An arginine on a helix of HypA, a hydrogenase maturation factor from Alphaproteobacteria, stands out at this binding site: its long, charged side chain lies between an aromatic ring and an acid of the starting nanobody. All structures and effects here are computed rather than measured, with outcomes resting on how a model rates the interface.

Target sequence: MHEITITCALMRVVNEEVLRRGGGKVSEITMTIGGLQGIEPRVLESSFNLLAEDTNMAGALLKINRRPVRVFCRDCEDERVADHRFRCGSCQGSDVSVLPSQGMTVDEIVVCA

Starting nanobody: QVQLQESGGGLVQAGGSLRLSCAASGNIRATNNMGWYRQAPGKEREFVAAIFRLDATEYADSVKGRFTISRDNAKNTVYLQMNSLKPEDTAVYYCASLGYGYWGQGTQVTVSS

Predicted structure:
């Protein structure tokens, strides 16, 4: 269910941009998912391909990036990118607060003429 | 090419209900992803609801739980059931073929207090 929700949001954003352009077939989409979202990119790709069948997005390449997790590091007294263990990526300290992060964004859409 | 015609708008009291219809003709493949948008005076057009292939749906937060999008493929028609209407729902409602760039001409919905 989580992947379907993200897929519908993705398709709405893409369709709004294509509608603004007056239509077109989508050949490529680049998106970024939130760093704390627990969805596997392959599951998201499968959901997208299923819902995209017989649409203007059929066969489009879906490129998925994951947004870095950002923290406030008290040792550095600044915002830092966290490592995979949620420690400061600069000093490796664990005295950090996880900062709010955006969820999914659509970064680029390639529309064929 | 697809032609979209909205109907079902009108004047209704707050708390009331209306059902909008969007009849599609022409290339029915353009109707796999359909959406409803609305535009109030002095505001930008905004997303209301979408229906995707396999009847997956998405709603704007402001209408969740009150509005339901659906379709009848035999009639090539998409519906927007609007319940618990508020004065803030007053707008021209547009049907759109998502991804193919076609809009209907709109139907006025006016909700009186």
């Amino acid at each position: 269910m989580h992947e379907i929700t993200i897929t519908c949001a993705l398709m709405r954003v893409v369709n709004e941009e294509v509608l603004r352009r007056g239509g077109g077939k989508v050949s490529e989409i680049t998106m970024t998912i939130g760093g704390l979202q627990g969805i596997e990119p392959r599951v998201l790709e499968s959901s997208f391909n299923l819902l995209a069948e017989d649409t203007n997005m059929a066969g489009a390449l879906l490129k998925i990036n994951r947004r870095p997790v950002r923290v406030f590091c008290r040792d550095c007294e600044d915002e830092r990118v966290a490592d995979h263990r949620f420690r400061c990526g600069s000093c490796q300290g664990s005295d950090v607060s996880v900062l709010p992060s955006q969820g999914m964004t659509v970064d680029e859409i390639v529309v064929c003429a | 090419q697809v032609q979209l015609q909205e109907s079902g708008g009108g004047l209704v009291q707050a708390g009331g209900s209306l059902r909008l219809s969007c009849a599609a003709s022409g290339n029915i493949r353009a109707t796999n992803n359909m959406g409803w948008y609305r535009q109030a005076p002095g505001k930008e057009r905004e997303f209301v609801a979408a229906i995707f292939r396999l009847d997956a749906t998405e709603y704007a937060d402001s209408v969740k739980g009150r509005f339901t999008i659906s379709r009848d493929n035999a009639k090539n028609t998409v519906y927007l059931q609007m319940n618990s209407l508020k004065p803030e729902d007053t707008a021209v409602y547009y049907c759109a073929s998502l991804g193919y760039g076609y809009w209907g001409q709109g139907t006025q919905v006016t909700v009186s207090s």

Numbering runs sequentially along each chain, not by an antibody scheme. Edits are always in the nanobody, and each mutant is built from and compared with the template, the best design so far.

Q: What happens with aspartate in place of Phe52 and alanine in place of Gly99?

A: The mutant is predicted to bind far more weakly, and it has no reliable pose. In CDR2, Phe52 rests on HypA's Cys8, Met11 and Arg12, while in CDR3 the Gly99 backbone hydrogen-bonds to HypA's Gly24 and Asn56. A small acid probably cannot replace a ring on this largely nonpolar patch, though the edits are not tested separately.

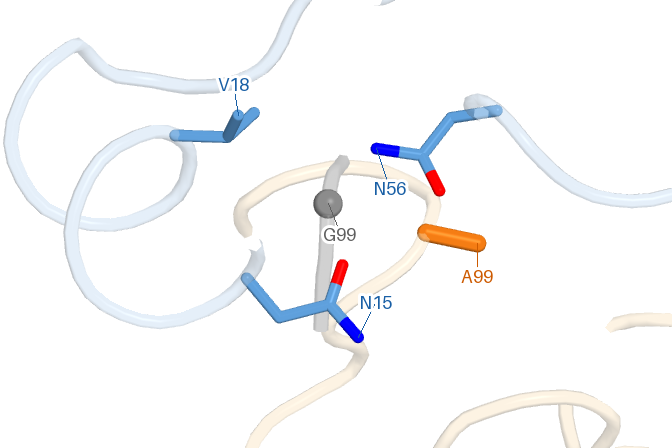
Alanine in place of Gly99, overlaid on the template's pose near HypA's Asn15, Val18 and Asn56, with the old side chain gray, the new one orange and target residues blue. In every panel, a dashed line is a polar contact in that particular model; the text goes by what most predictions agree on, which may be fewer bonds.

Q: What about aspartate in place of Glu58 and histidine in place of Gly101?

A: This is expected to be a stronger binder, and it becomes the template. The shorter CDR2 acid keeps the salt bridge to HypA's Arg12, though it packs less. In CDR3, glycine only grazes the target, whereas histidine lies against HypA's Gly22 and Gly23 and hydrogen-bonds to the Gly22 backbone. That added contact may explain the gain, but either edit could contribute.

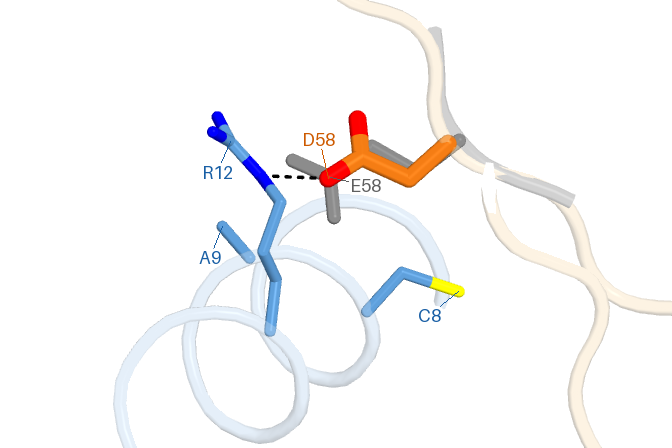
Aspartate in place of Glu58, with HypA's Cys8, Ala9 and Arg12.

Q: How does leucine in place of Phe52 fare with phenylalanine in place of His101?

A: Much weaker binding is predicted, and the model cannot place the nanobody with confidence. Leucine is nonpolar but lacks the flat ring that covers HypA's Cys8, Met11 and Arg12. Phenylalanine cannot make histidine's hydrogen bond to the target's Gly22. Either loss could matter.

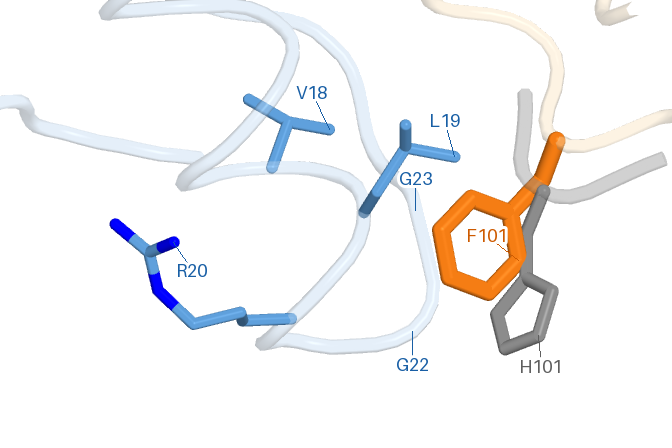
Phenylalanine in place of His101, near HypA's Leu19, Gly22 and Gly23.

Q: What follows from leucine in place of both Gly99 and Tyr100?

A: A far weaker binder is expected, with no dependable pose. In the template, Gly99 sits close to HypA's Asn15, Val18 and Leu19, and Tyr100 packs against its Asn56 and hydrogen-bonds to that residue's backbone. Leucine may be too bulky at 99, and it offers no polar group at 100.

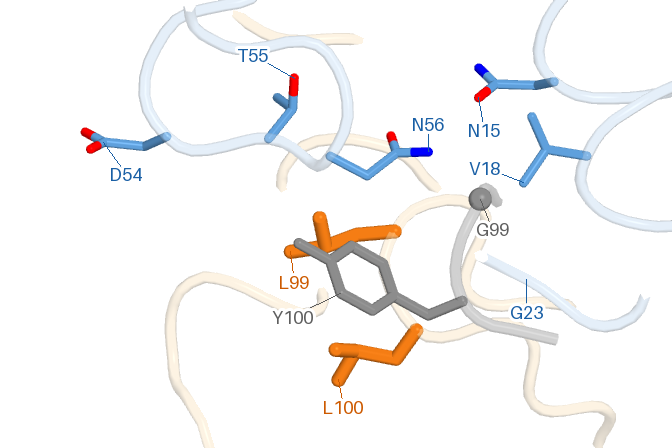
Leucine in place of Gly99 and Tyr100, overlaid on the template's pose near HypA's Asn15, Val18 and Asn56.

Q: What comes of tyrosine in place of Phe52 and valine in place of Ala56?

A: The mutant is predicted to bind more tightly and is the new template. Tyrosine keeps a ring on HypA's Cys8 and Met11, trades contact with Arg12 for Leu51, and adds a hydrogen bond to Asn15. Valine, like alanine, only brushes the target, so tyrosine is the likelier cause. The nanobody's Asn33 also gains a hydrogen bond to HypA's Leu51 backbone, while its Asn32 and His101 lose theirs to the target.

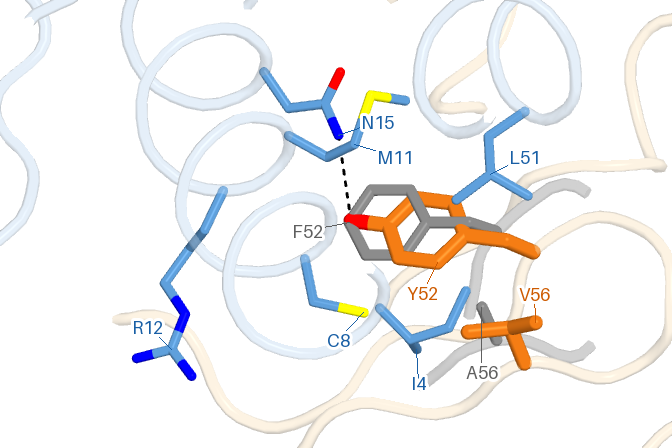
Tyrosine in place of Phe52 and valine in place of Ala56, with HypA's Cys8, Met11, Asn15 and Leu51.

Q: And valine in place of Tyr59, with alanine in place of Gly99?

A: Tighter binding is predicted, so both edits pass into the template. Position 59 hydrogen-bonds to HypA's Arg12 through its backbone, which valine does as well. Ala99 keeps the backbone bond to HypA's Asn56 and adds packing on Thr55, and the nanobody's Val56 settles against the target's Leu51. A methyl group evidently fits at 99, which points to Asp52 as the trouble in the first mutant.

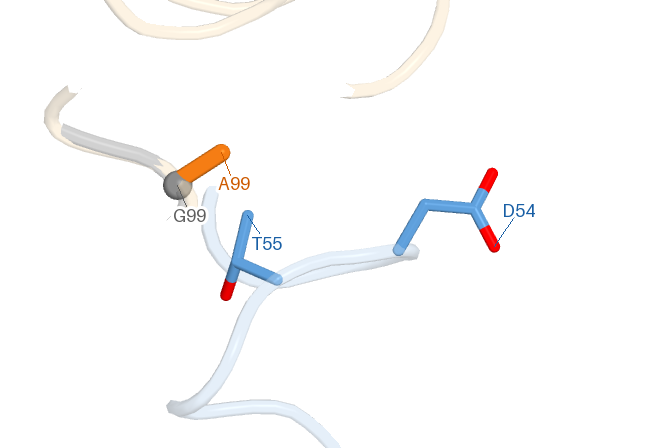
Alanine in place of Gly99, beside HypA's Asp54 and Thr55.

Q: What is the effect of leucine in place of Asn32 and phenylalanine in place of Tyr52?

A: This mutant is expected to be a much weaker binder. Position 32, in CDR1, hardly reaches the target with either side chain. Without the hydroxyl, ring 52 loses its hydrogen bond to HypA's Asn15 and its packing on Leu51, and the nanobody's Asn33 and Ala99 lose their hydrogen bonds too. The hydroxyl may help hold the whole arrangement in place.

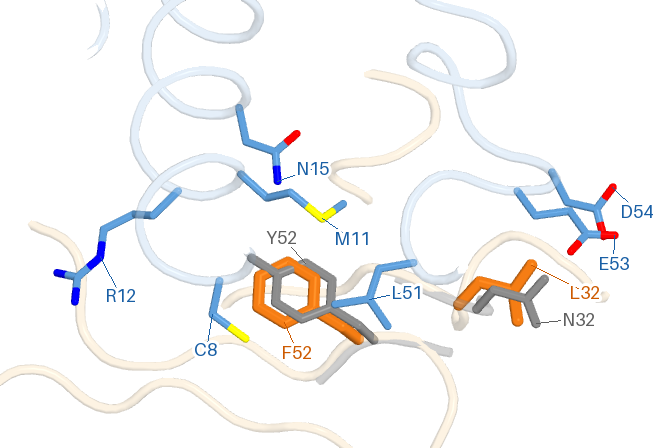
Phenylalanine in place of Tyr52 and leucine in place of Asn32, with HypA's Met11, Asn15, Leu51 and Asp54.

Q: Suppose phenylalanine in place of Tyr52 comes with serine in place of Leu54?

A: Predicted binding is far weaker. The ring still touches HypA's Met11 and Leu51 but no longer bonds to Asn15 or covers Cys8. Serine gives up leucine's nonpolar contact with HypA's Leu50, and the nanobody's Arg53 loses its bond to the Leu50 backbone. New hydrogen bonds from CDR1 apparently do not compensate.

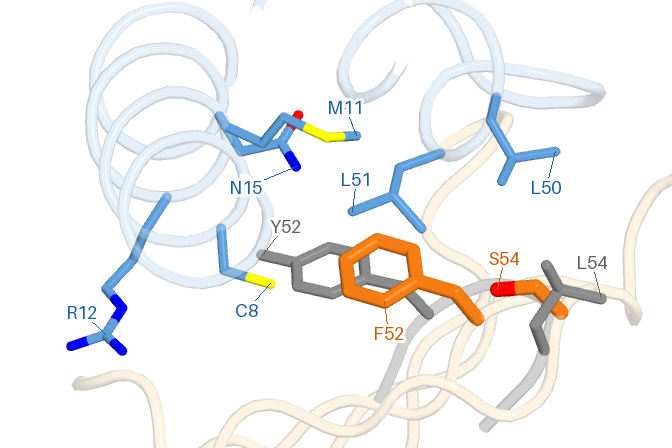
Phenylalanine in place of Tyr52 and serine in place of Leu54, with HypA's Met11, Asn15, Leu50 and Leu51.

Q: What do glutamate in place of Leu98 and phenylalanine in place of Tyr100 do?

A: They are predicted to make the nanobody bind far more weakly. Glutamate keeps leucine's contact with HypA's Asn15, adds Leu19 and bonds to Asn56 through its backbone, while position 100 goes from light contact to nothing steady. The cost may lie elsewhere, since the nanobody's Tyr52 loses its hold on HypA's Asn15 and Leu51.

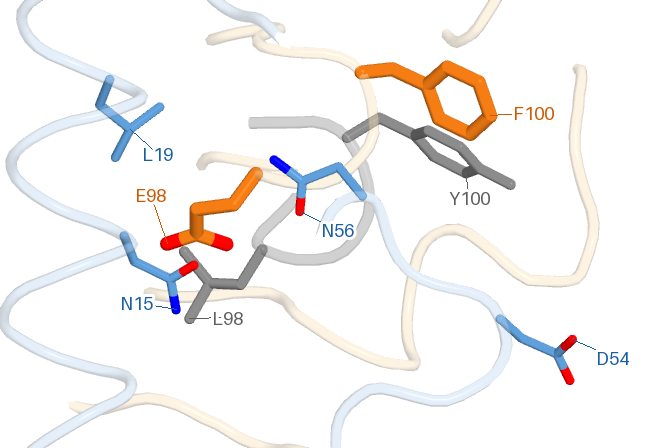
Glutamate in place of Leu98 and phenylalanine in place of Tyr100, with HypA's Asn15, Leu19 and Asn56.

Q: What results from leucine in place of Asn33 and phenylalanine in place of Arg53?

A: A much weaker binder is expected. Asn33 hydrogen-bonds to HypA's Leu51 backbone, and Arg53 bonds to its Leu50 backbone and forms a salt bridge with its Glu53. Nonpolar replacements can do none of this, and both scarcely touch the target. This edge seems to need polar partners, though the share of each edit is unknown.

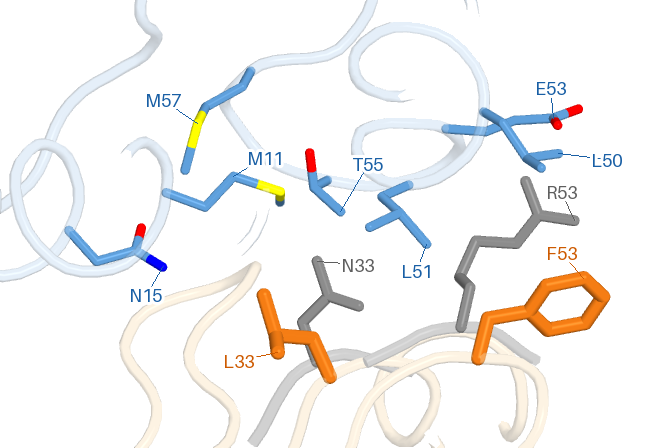
Phenylalanine in place of Arg53 and leucine in place of Asn33, with HypA's Leu50, Leu51 and Glu53.

Q: How about tryptophan in place of Asp58 and phenylalanine in place of Leu98?

A: The pair is predicted to bind much more weakly. Tryptophan lies against HypA's Thr5 and Cys8 but forfeits the salt bridge to Arg12. Phenylalanine adds HypA's Leu19 to the existing Asn15 contact, yet the nanobody's Tyr52 loses its bond to Asn15. Extra bulk seems a poor exchange for these polar interactions.

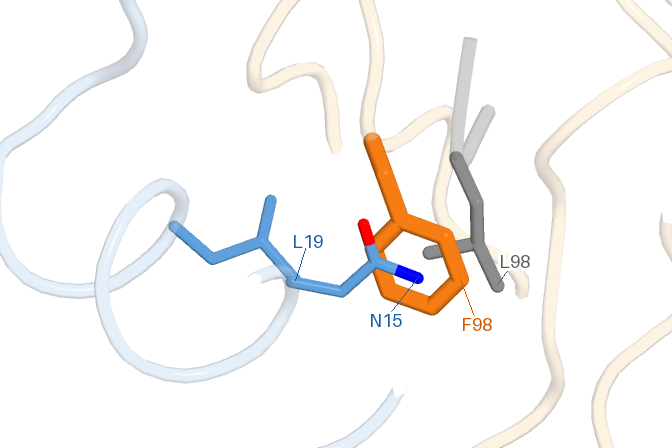
Phenylalanine in place of Leu98, with HypA's Asn15 and Leu19.

Q: What changes with lysine in place of Arg29 and leucine in place of His101?

A: The mutant is expected to be a weaker binder. In CDR1, lysine preserves the salt bridge to HypA's Asp54, with less packing. In the current template, His101 hydrogen-bonds to HypA's Asn15 and Asn56 and packs on Asn15, Val18, Leu19 and Met57. Leucine retains Val18 and Leu19 but cannot make the bonds, which is the likelier cost.

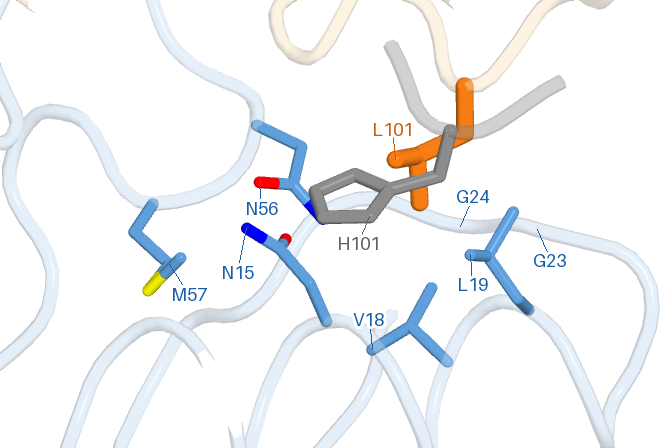
Leucine in place of His101, with HypA's Asn15, Val18, Leu19 and Asn56.

Q: Where do phenylalanine in place of Tyr52 and glycine in place of His101 lead?

A: To a mutant predicted to bind more weakly. Both edits restore starting residues, and each removes a hydrogen bond to HypA's Asn15. Phenylalanine stays on HypA's Cys8 and Met11, but glycine leaves histidine's niche empty. The nanobody's Asn33 switches to Asn15, apparently without making up the loss.

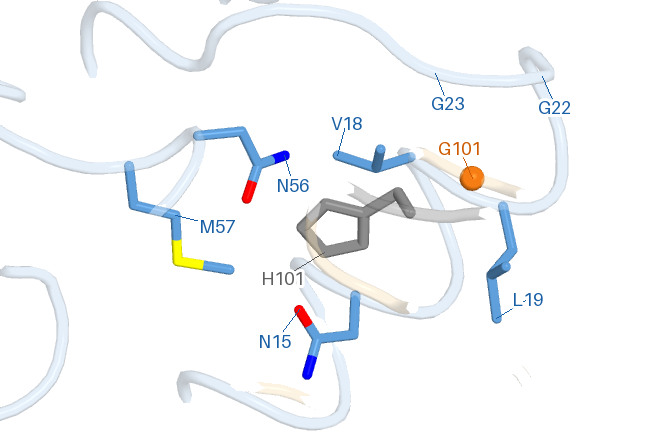
Glycine in place of His101, with HypA's Asn15, Val18, Leu19 and Asn56.

Q: What happens with leucine in place of Asn32 and phenylalanine in place of Leu54?

A: Predicted binding is about the same, and the template stays. Leu32 now rests against HypA's Asp54, and phenylalanine takes over the packing on its Leu50, so either large nonpolar side chain seems to serve at 54. Because Leu32 is tolerated here, its earlier pairing with Phe52 probably suffered from the missing hydroxyl.

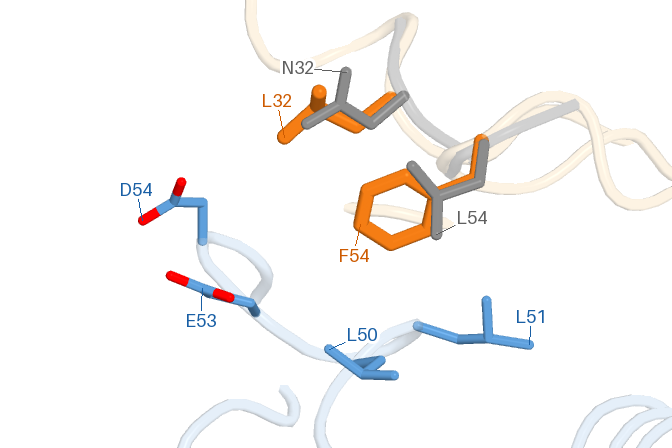
Phenylalanine in place of Leu54 and leucine in place of Asn32, with HypA's Leu50, Leu51 and Asp54.

Q: How does lysine in place of Arg29 do with tryptophan in place of Tyr52?

A: Far weaker binding is predicted. Lysine keeps both the packing and the salt bridge at HypA's Asp54, so suspicion falls on tryptophan. It touches the target's Met11 and Asn15 but loses the hydrogen bond, along with Cys8 and Leu51. The larger ring probably fits this spot badly.

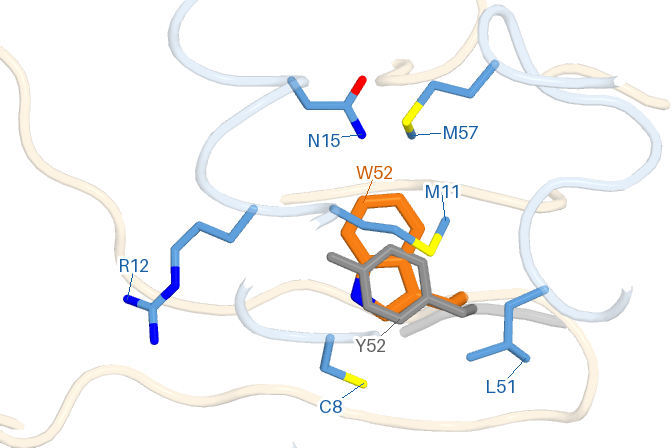
Tryptophan in place of Tyr52, with HypA's Cys8, Met11, Asn15 and Leu51.

Q: What about serine in place of Tyr52 and histidine in place of Leu98?

A: This is expected to be a far weaker binder, and no convincing pose emerges. Serine has a hydroxyl but is probably too short to span HypA's Cys8, Met11 and Leu51 and reach Asn15. Histidine also alters the side chain that packs on Asn15, so its part cannot be separated.

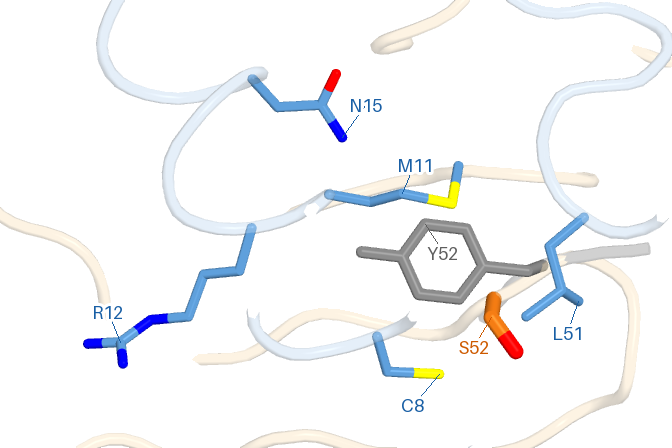
Serine in place of Tyr52, with HypA's Cys8, Met11, Asn15 and Leu51.

Q: What follows from isoleucine in place of Val56 and valine in place of Thr57?

A: The mutant is predicted to bind about as tightly as the template, which is retained. Position 56 swaps one nonpolar partner, HypA's Leu51, for another, Ile4. Position 57 only skims the target's Cys8 either way. These CDR2 positions seem to accept conservative edits.

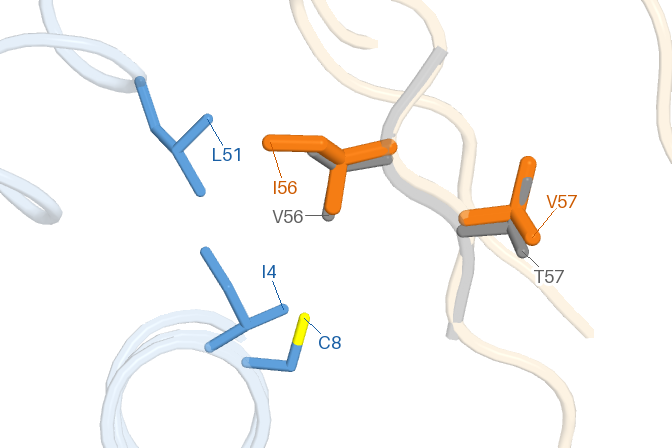
Isoleucine in place of Val56 and valine in place of Thr57, with HypA's Ile4, Cys8 and Leu51.

Q: And isoleucine in place of Ala96, with serine in place of Leu98?

A: A weaker binder is expected. Isoleucine packs on HypA's Leu19 as alanine does, and serine gains a hydrogen bond to its Asn15. However, the nanobody's Tyr52 loses Asn15 and Leu51, and its Asn33 leaves the Leu51 backbone. The same shift accompanies glutamate and phenylalanine at 98, suggesting that leucine helps keep these neighbors in position.

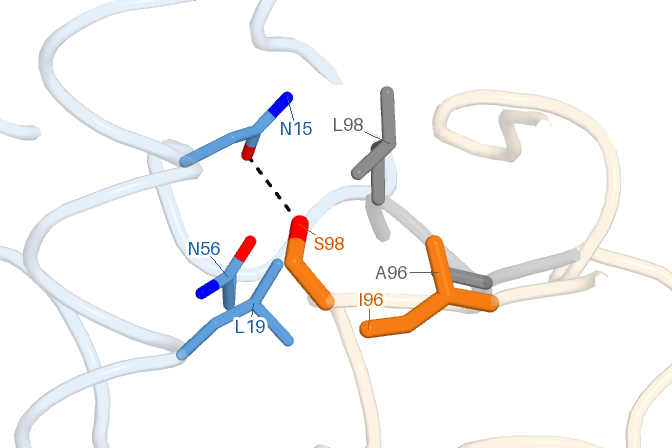
Serine in place of Leu98 and isoleucine in place of Ala96, with HypA's Asn15, Leu19 and Asn56.

Q: What comes of aspartate in place of Tyr52 and asparagine in place of Leu98?

A: The nanobody is predicted to bind far more weakly, with no trustworthy pose. Both template residues contact HypA's Asn15, and Tyr52 also covers Cys8, Met11 and Leu51. Short polar replacements probably leave that surface bare, in line with the other mutants lacking a ring at 52.

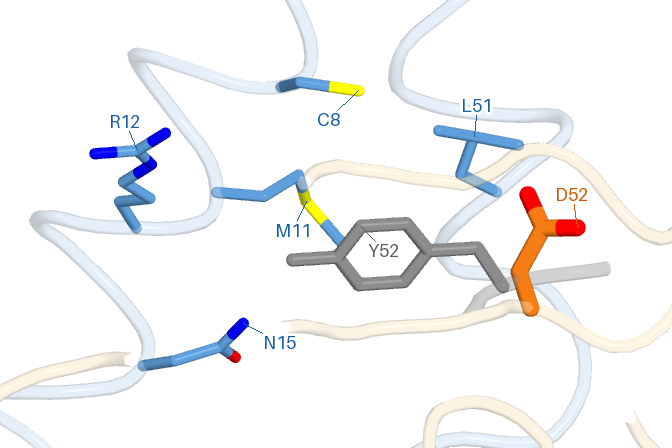
Aspartate in place of Tyr52, overlaid on the template's pose near HypA's Cys8, Met11, Asn15 and Leu51.

The best design overall is the template carrying Tyr52, Val56, Asp58, Val59, Ala99 and His101. It is predicted to bind far more tightly than the starting nanobody, and its interface is modelled with confidence.

Final sequence: QVQLQESGGGLVQAGGSLRLSCAASGNIRATNNMGWYRQAPGKEREFVAAIYRLDVTDVADSVKGRFTISRDNAKNTVYLQMNSLKPEDTAVYYCASLAYHYWGQGTQVTVSS

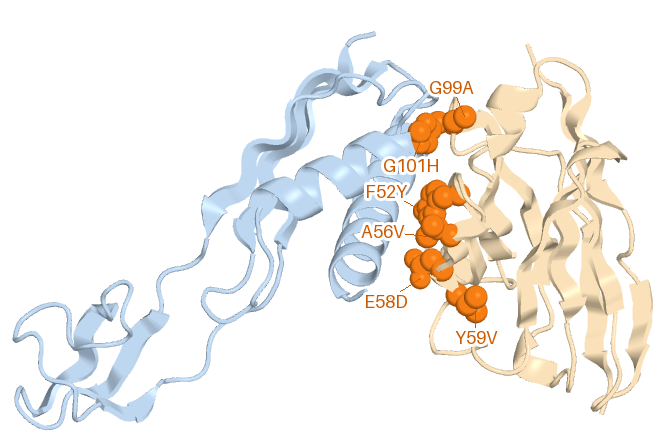
The whole final complex, with HypA pale blue, the nanobody pale orange and side chains that differ from the start as orange spheres.

The predictions favor a binder that covers HypA's nonpolar helix surfaces while giving its Asn15 hydrogen-bond partners. Tyrosine at 52 does both, with its ring on the target's Cys8, Met11 and Leu51. Histidine at 101 joins HypA's Asn15 and Asn56 while lying on Val18 and Leu19. Leucine is preferred at 98, and a small alanine at 99.

Around this center, the favored nanobody has an acid at 58 for HypA's Arg12, arginine at 53 for its Glu53, a positive charge at 29 for its Asp54, and asparagine at 33 for its Leu51 backbone. Position 54 suits a large nonpolar side chain, while 32, 56 and 57 allow some freedom. Since the edits come in pairs, these assignments are inferences, but the predictions argue against small, non-aromatic or oversized residues at 52, against replacing Leu98, and against trading salt bridges or hydrogen bonds for nonpolar bulk.